# Side-chain changes in a nanobody against a sulfur carrier protein

The target was the sulfur carrier subunit of molybdopterin synthase from Caldisphaera, or possibly one domain of it. The site comprised a helix and neighboring loops and strand.

Target sequence: MKIKILMLGTLYLITKHFENIVDFDFEPKLIDVINYIINKHPEIKNQIINNEKLLDNLSILVNGREYRYINEGLNLILKDGDTVAIVPPAGGGIFIQ

Starting nanobody: QVQLVESGGGLVQAGGSLRLSCAASGRTDSIYAMGWFRQAPGKEREFVAAIYVPLAASYYADSVKGRFTISRDNAKNTVYLQMNSLKPEDTAVYYCAALIDSTGSPLSERSYDYWGQGTQVTVSS

Here is the predicted structure of the unmutated complex.
């Protein structure tokens, strides 16, 4: 199962990775993809979580829809080809060009 | 290198409860998930429960949902399996396992890189 991961704003600047396609050998939940990102890129952990909880002002989009507006939230089971975007609050995209 | 040590097994009456512990030591910073598997005599080893870190996400076999709870103490690198409403069918050797590869399925024993020696759970009728 292939999931497209977008790391936006300051996450891109730190990791030097904007887009990654990750092949899971199971049907991941949204929370599994977030755990994958933290484990793969430990340098951005403090941009995503504090005390084992997601930061309140972090945006996570599934196919453009913010997870707080999805009924399943972090327990949403993802489908092949889904896009997960992580958008930190401080760098929220004033990279207008 | 990760070492896993299970404890808390024993003999219990049907309907009773038991709590298993698994202490991890060594390179524990690389652990993505910890899980419990069980093997009854003459049967294949089967998935019981798993927990992901650092954002806790728990998975259960259908046969144990609502009866078993997996949890983790991050300060001690220890996972627990609280087993309630035990049945004779739960009789097995219970193994703790650690998963390092974050794209591997927590439901598949092939995804787990390190294993404990097992602890016996016997549920009498």
């Amino acid at each position: 199962m292939k999931i497209k991961i977008l790391m936006l704003g300051t996450l891109y600047l730190i990791t030097k990775h904007f887009e990654n396609i990750v092949d899971f050998d199971f049907e991941p939940k949204l929370i599994d993809v977030i755990n994958y990102i933290i484990n793969k890129h430990p340098e951005i952990k403090n941009q995503i979580i504090n005390n084992e909880k997601l930061l309140d002002n972090l945006s996570i989009l599934v196919n453009g829809r913010e997870y707080r507006y999805i009924n399943e939230g972090l327990n949403l089971i993802l489908k092949d080809g889904d896009t997960v975007a992580i958008v930190p609050p401080a760098g929220g995209g004033i990279f207008i060009q | 290198q990760v070492q896993l040590v299970e404890s808390g097994g024993g003999l219990v009456q049907a309907g009773g409860s038991l709590r298993l512990s698994c202490a991890a030591s060594g390179r524990t910073d690389s652990i993505y998930a910890m899980g419990w598997f069980r093997q009854a005599p003459g049967k294949e080893r089967e998935f019981v429960a798993a927990i992901y870190v650092p954002l806790a996400a728990s998975y259960y076999a259908d046969s144990v949902k609502g009866r078993f709870t997996i949890s983790r103490d991050n300060a001690k690198n220890t996972v627990y399996l609280q087993m309630n409403s035990l049945k004779p069918e739960d009789t097995a050797v219970y193994y703790c396992a650690a998963l390092i590869d974050s794209t591997g399925s927590p439901l598949s024993e092939r995804s787990y890189d390190y294993w404990g020696q097992g602890t016996q759970v016997t549920v009498s009728s």

Residues are numbered sequentially along each chain, without an antibody numbering scheme. All structures and all shifts in binding were computed, and none was checked by experiment.

Initially, the nanobody's CDR1 and CDR2 loops lay along the target helix spanning Ile31 to Lys40, while CDR3 met target Phe24, Asp25, Phe26 and Tyr36. Each variant was made from, and compared with, the best design up to then, called the working design. Changes were always to the nanobody.

## Tyrosine in place of Leu55

Tyrosine in place of Leu55, in CDR2, gave a large predicted loss. Leucine had nestled among target Ile31, Ile34, Ile49, Lys53 and Leu54, with its backbone hydrogen-bonded to Asn35. The variant could not be placed reliably; perhaps the larger, polar-tipped ring did not suit this mostly hydrophobic pocket.

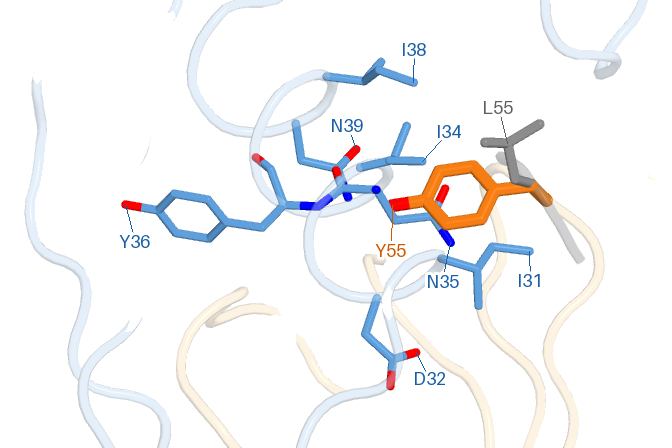
Tyrosine in place of Leu55, overlaid on the earlier pose near target Ile31, Ile34 and Asn35, with the old side chain gray, the new orange and target residues blue. The close-ups each come from a single predicted structure, whose polar contacts are dashed; the discussion ignores those that don't recur across predictions.

## Serine in place of Thr103

With serine in place of Thr103, in CDR3, predicted affinity was essentially unchanged. Threonine had rested against target Phe24 and Tyr36 and made a backbone-to-backbone hydrogen bond with Asp25. Serine kept only the Tyr36 contact, suggesting that the others were dispensable.

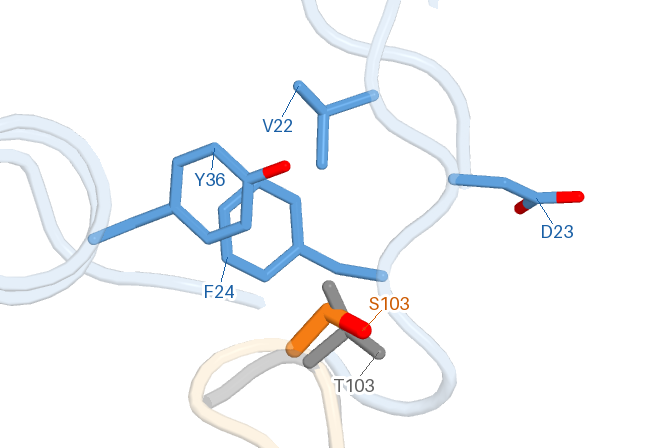
Serine in place of Thr103, near target Phe24 and Tyr36.

## Tryptophan in place of Tyr52, arginine of Thr103, glycine of Ser111

Together, tryptophan in place of Tyr52, arginine in place of Thr103 and glycine in place of Ser111 left predicted affinity level. In CDR2, tyrosine had leaned on target Asp32, whereas tryptophan only grazed Phe26, Asp32 and Asn35. In CDR3, arginine retained just the contact with target Tyr36, and glycine gave up a faint one with Asp25.

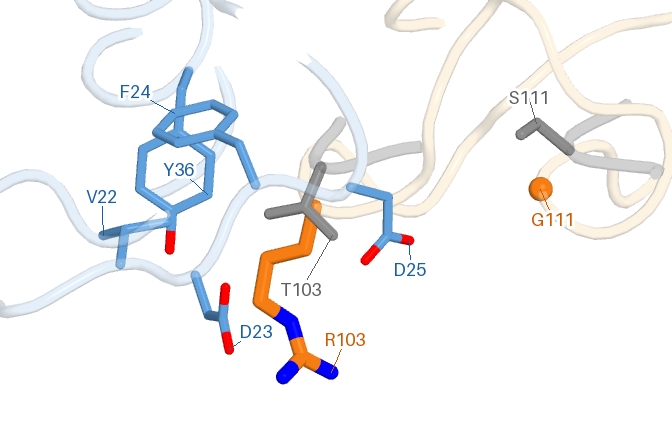
Arginine in place of Thr103 and glycine in place of Ser111, near target Phe24, Asp25 and Tyr36.

## Isoleucine in place of Ser102

Isoleucine in place of Ser102, in CDR3, brought neither a predicted gain nor a loss. Serine had made no lasting contact, while isoleucine reached target Tyr36. That added hydrophobic contact apparently counted for little.

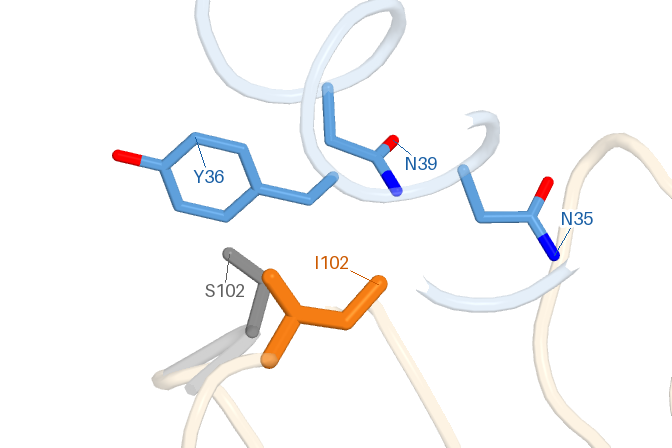
Isoleucine in place of Ser102, near target Asn35, Tyr36 and Asn39.

## Arginine in place of Pro54, aspartate of Ser58, isoleucine of Ser105

Predicted affinity was much lower with arginine in place of Pro54, aspartate in place of Ser58 and isoleucine in place of Ser105. In CDR2, proline had sat against target Ile38 and Ile49, and Ser58 had brushed Lys29. In CDR3, Ser105 had met target Asp25 and Phe26. No dependable pose emerged. A charge beside two isoleucines may have been costly, but no change was tested alone.

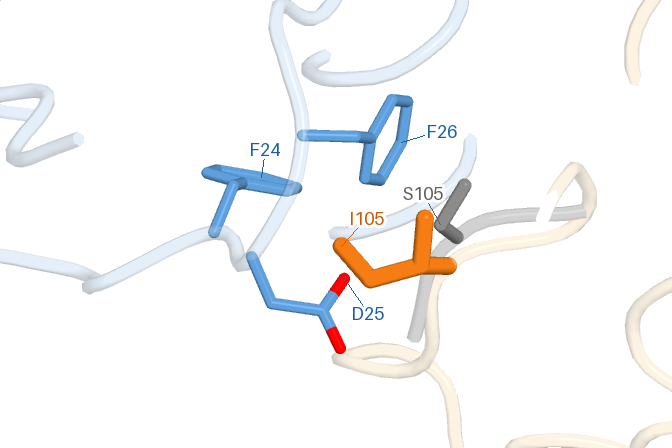
Isoleucine in place of Ser105, overlaid on the earlier pose near target Asp25 and Phe26.

## Histidine in place of Ser111

Histidine in place of Ser111 produced a predicted loss. Serine had only skimmed target Asp25, and the variant's placement was uncertain, so the contacts offered no clear explanation.

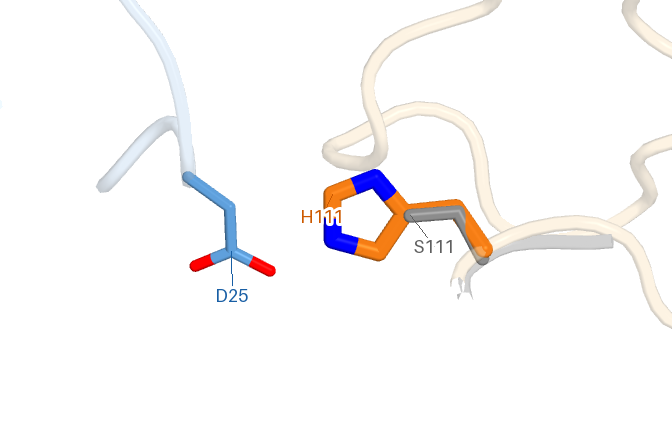
Histidine in place of Ser111, near target Asp25.

## Glycine in place of Thr103

Glycine in place of Thr103 made little difference to predicted affinity. Of threonine's contacts with target Phe24, Asp25 and Tyr36, only a light touch on Tyr36 survived. This side chain seemed to contribute little.

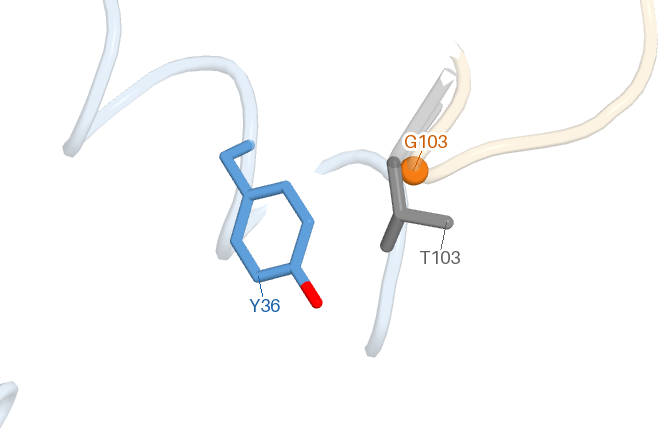
Glycine in place of Thr103, near target Tyr36, with the old binder overlaid on the new pose.

## Aspartate in place of Ser105

Predicted affinity held steady with aspartate in place of Ser105. The backbone hydrogen bond to target Asp25 disappeared, while contact with Phe26 remained. A negative charge was apparently tolerable here.

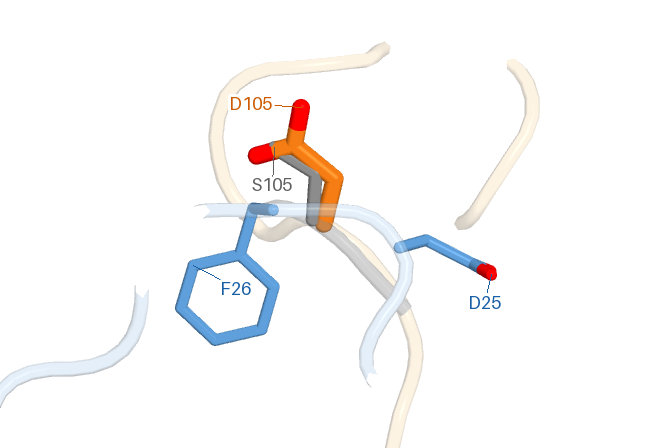
Aspartate in place of Ser105, near target Asp25 and Phe26.

## Glutamate in place of Ser105

Glutamate in place of Ser105 was also neutral for predicted affinity. The longer acid likewise kept target Phe26 and lost the bond to Asp25. Elsewhere, nanobody Pro54 picked up a contact with target Asn35.

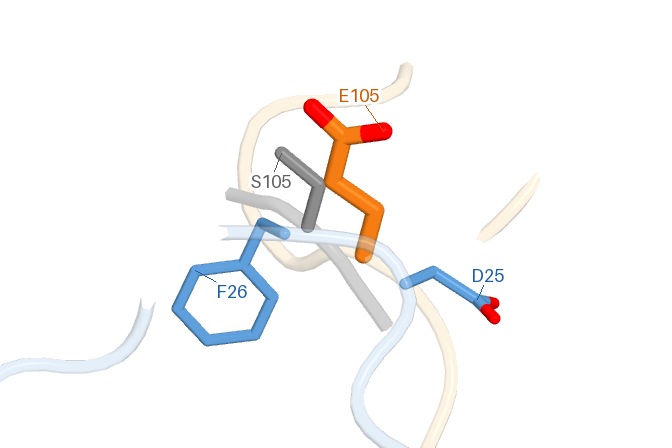
Glutamate in place of Ser105, near target Asp25 and Phe26.

## Tyrosine in place of Leu55, leucine of Gly104, proline of Ser105

Combining tyrosine in place of Leu55, leucine in place of Gly104 and proline in place of Ser105 caused a large predicted loss. The original residues had occupied the target's hydrophobic pocket and bordered Asp25 and Phe26; the variant had no trustworthy pose. Tyrosine alone had fared similarly, so it could account for the result, leaving the CDR3 changes unjudged.

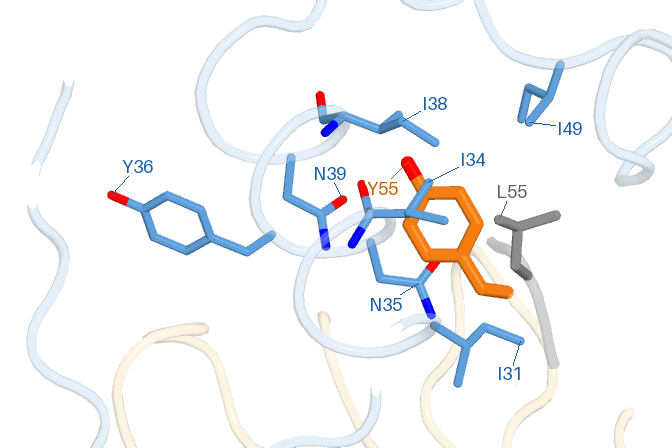
Tyrosine in place of Leu55, overlaid on the earlier pose near target Ile31, Ile34 and Ile49.

## Serine in place of Ala57

Serine in place of Ala57, in CDR2, gave a predicted gain. Alanine had lain against target Ile31, whereas serine hydrogen-bonded to Lys29 and Asp32. A small hydroxyl, able to donate and accept hydrogen bonds, plausibly suited these oppositely charged neighbors. This variant replaced the starting nanobody as the working design.

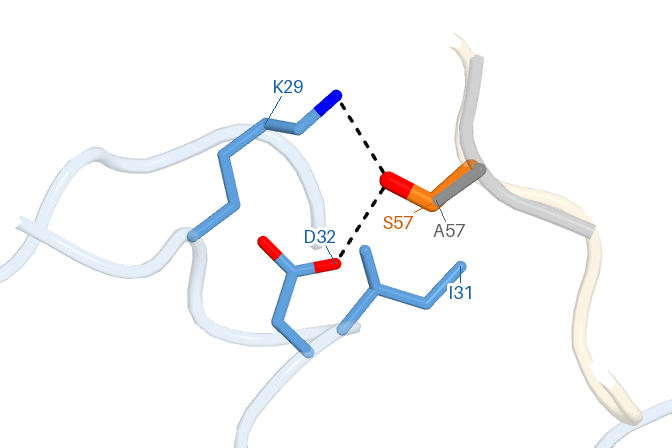
Serine in place of Ala57, near target Lys29, Ile31 and Asp32.

## Lysine in place of Gly104

With lysine in place of Gly104, predicted affinity was higher. Glycine had scarcely reached target Asp25 and Phe26, but lysine settled against Asp25. Opposite charges may have helped, although no salt bridge appeared. Meanwhile, nanobody Tyr32, in CDR1, lost its hydrogen bond to the backbone of target Asp32 and its contacts with Asn35 and Tyr36. Lysine joined the working design.

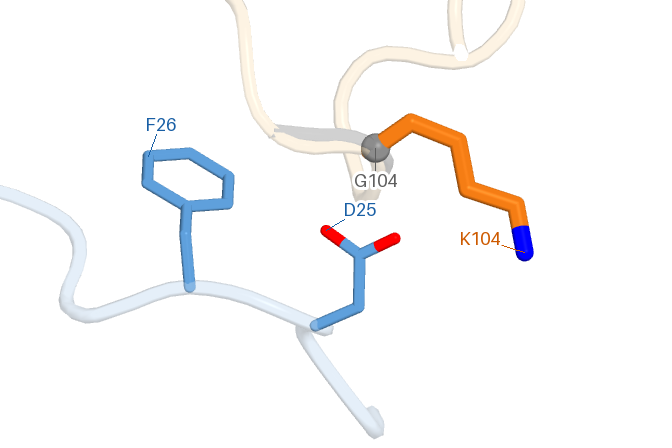
Lysine in place of Gly104, near target Asp25 and Phe26.

## Serine in place of Tyr52, isoleucine of Pro54, proline of Glu109

Serine in place of Tyr52, isoleucine in place of Pro54 and proline in place of Glu109 together yielded a predicted gain. Tyrosine, by then resting on target Phe26 and Asp32, gave way to a serine hydrogen-bonded to Asn35. Isoleucine covered target Asn35, Ile38 and Asn39, where proline had met Ile38 and Ile49. Neither residue at CDR3 position 109 engaged the target consistently.

Nanobody Tyr32 regained its bond to the target Asp32 backbone and its Asn35 contact, and nanobody Ser57 now touched target Ile31. CDR2 may have fitted the helix better, though no single change could be credited. All three entered the working design.

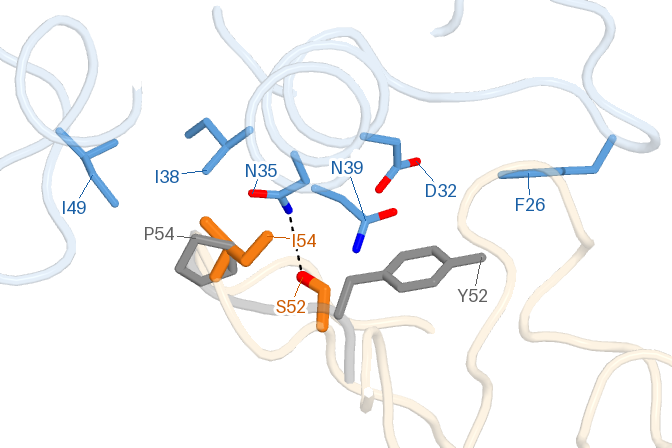
Isoleucine in place of Pro54 and serine in place of Tyr52, near target Asp32, Asn35, Ile38 and Asn39.

## Leucine in place of Ile100

Leucine in place of Ile100, in CDR3, left predicted affinity about the same. Neither of these similar side chains stayed in contact with the target.

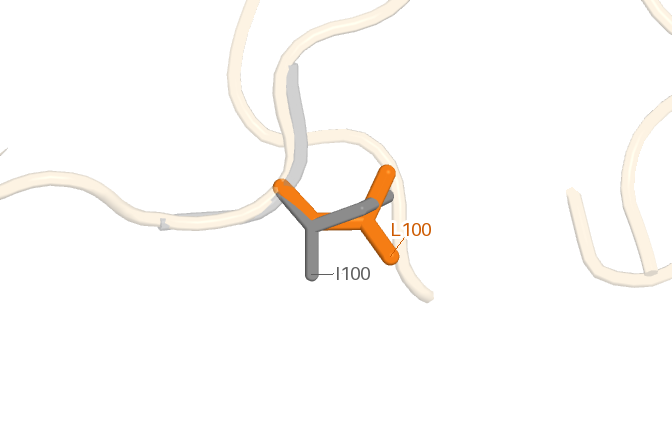
Leucine in place of Ile100, with no target residue near enough to draw.

## Glutamate in place of Ser52, valine of Ile54, glutamate of Ser111

A large predicted loss followed glutamate in place of Ser52, valine in place of Ile54 and glutamate in place of Ser111. Nanobody Glu52 kept the bond to target Asn35 but pressed against Asp32, while Glu111 lay near target Asp25. The shorter valine retained only target Ile38. Nanobody Ser58 lost its backbone bond to target Lys29, and Tyr59 its packing against Asp32. Repulsion between acids was a likely contributor, though inseparable from the reduced packing.

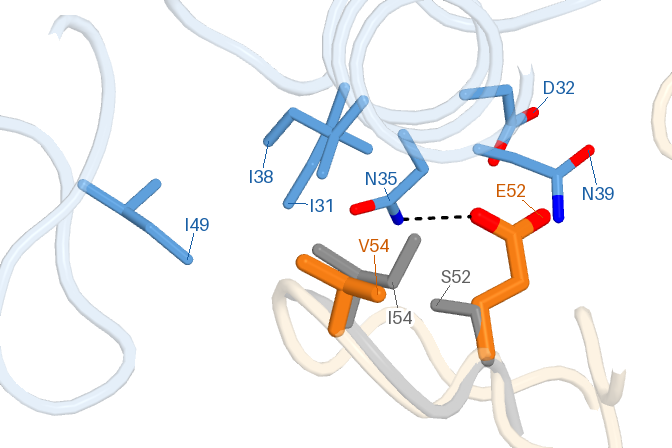
Valine in place of Ile54 and glutamate in place of Ser52, near target Asp32, Asn35 and Ile38.

## Arginine in place of Lys104

Arginine in place of Lys104 did not appreciably shift predicted affinity. It lay against target Asp25 as lysine had, suggesting that either long, basic side chain served. The working design kept lysine.

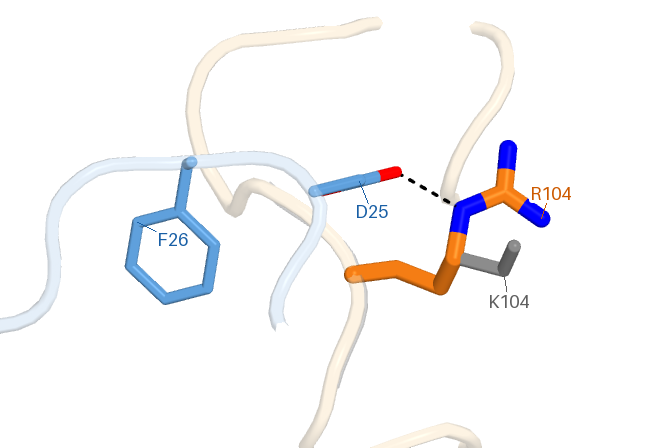
Arginine in place of Lys104, near target Asp25 and Phe26.

## The final design

The best design overall carried Ser52, Ile54, Ser57, Lys104 and Pro109. Its predicted affinity was much higher than the starting nanobody's, and its interface was modelled with confidence.

Final nanobody: QVQLVESGGGLVQAGGSLRLSCAASGRTDSIYAMGWFRQAPGKEREFVAAISVILASSYYADSVKGRFTISRDNAKNTVYLQMNSLKPEDTAVYYCAALIDSTKSPLSPRSYDYWGQGTQVTVSS

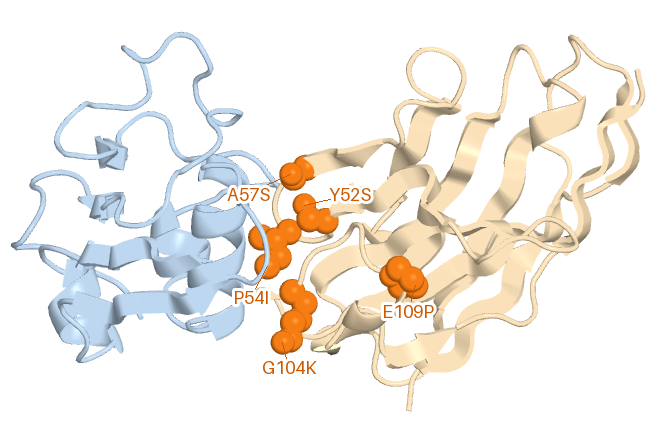
The final complex, with the target pale blue, the nanobody pale orange and side chains differing from the start as orange spheres.

## What this target wants from a binder

Along the target helix, the predictions favored leucine at nanobody position 55, among target Ile31, Ile34 and Ile49, and a small hydroxyl at 57, bonding to Lys29 and Asp32. Ser52 and Ile54, facing target Asn35 and Ile38, were favored as part of a group with Pro109. Nanobody Tyr32 and Tyr59 bonded to target Asp32, and framework Arg72 and Asn74 to target Glu52, but these went untested.

In CDR3, the predictions favored lysine or arginine at 104, beside target Asp25. Nanobody positions 102, 103 and 105 touched the target but tolerated substitutions without a predicted gain.

They argued against tyrosine at nanobody position 55 and histidine at 111. Less certainly, because these appeared only in combinations, they discouraged arginine at 54 and glutamate at 52 or 111, where its charge would approach target Asp32 or Asp25.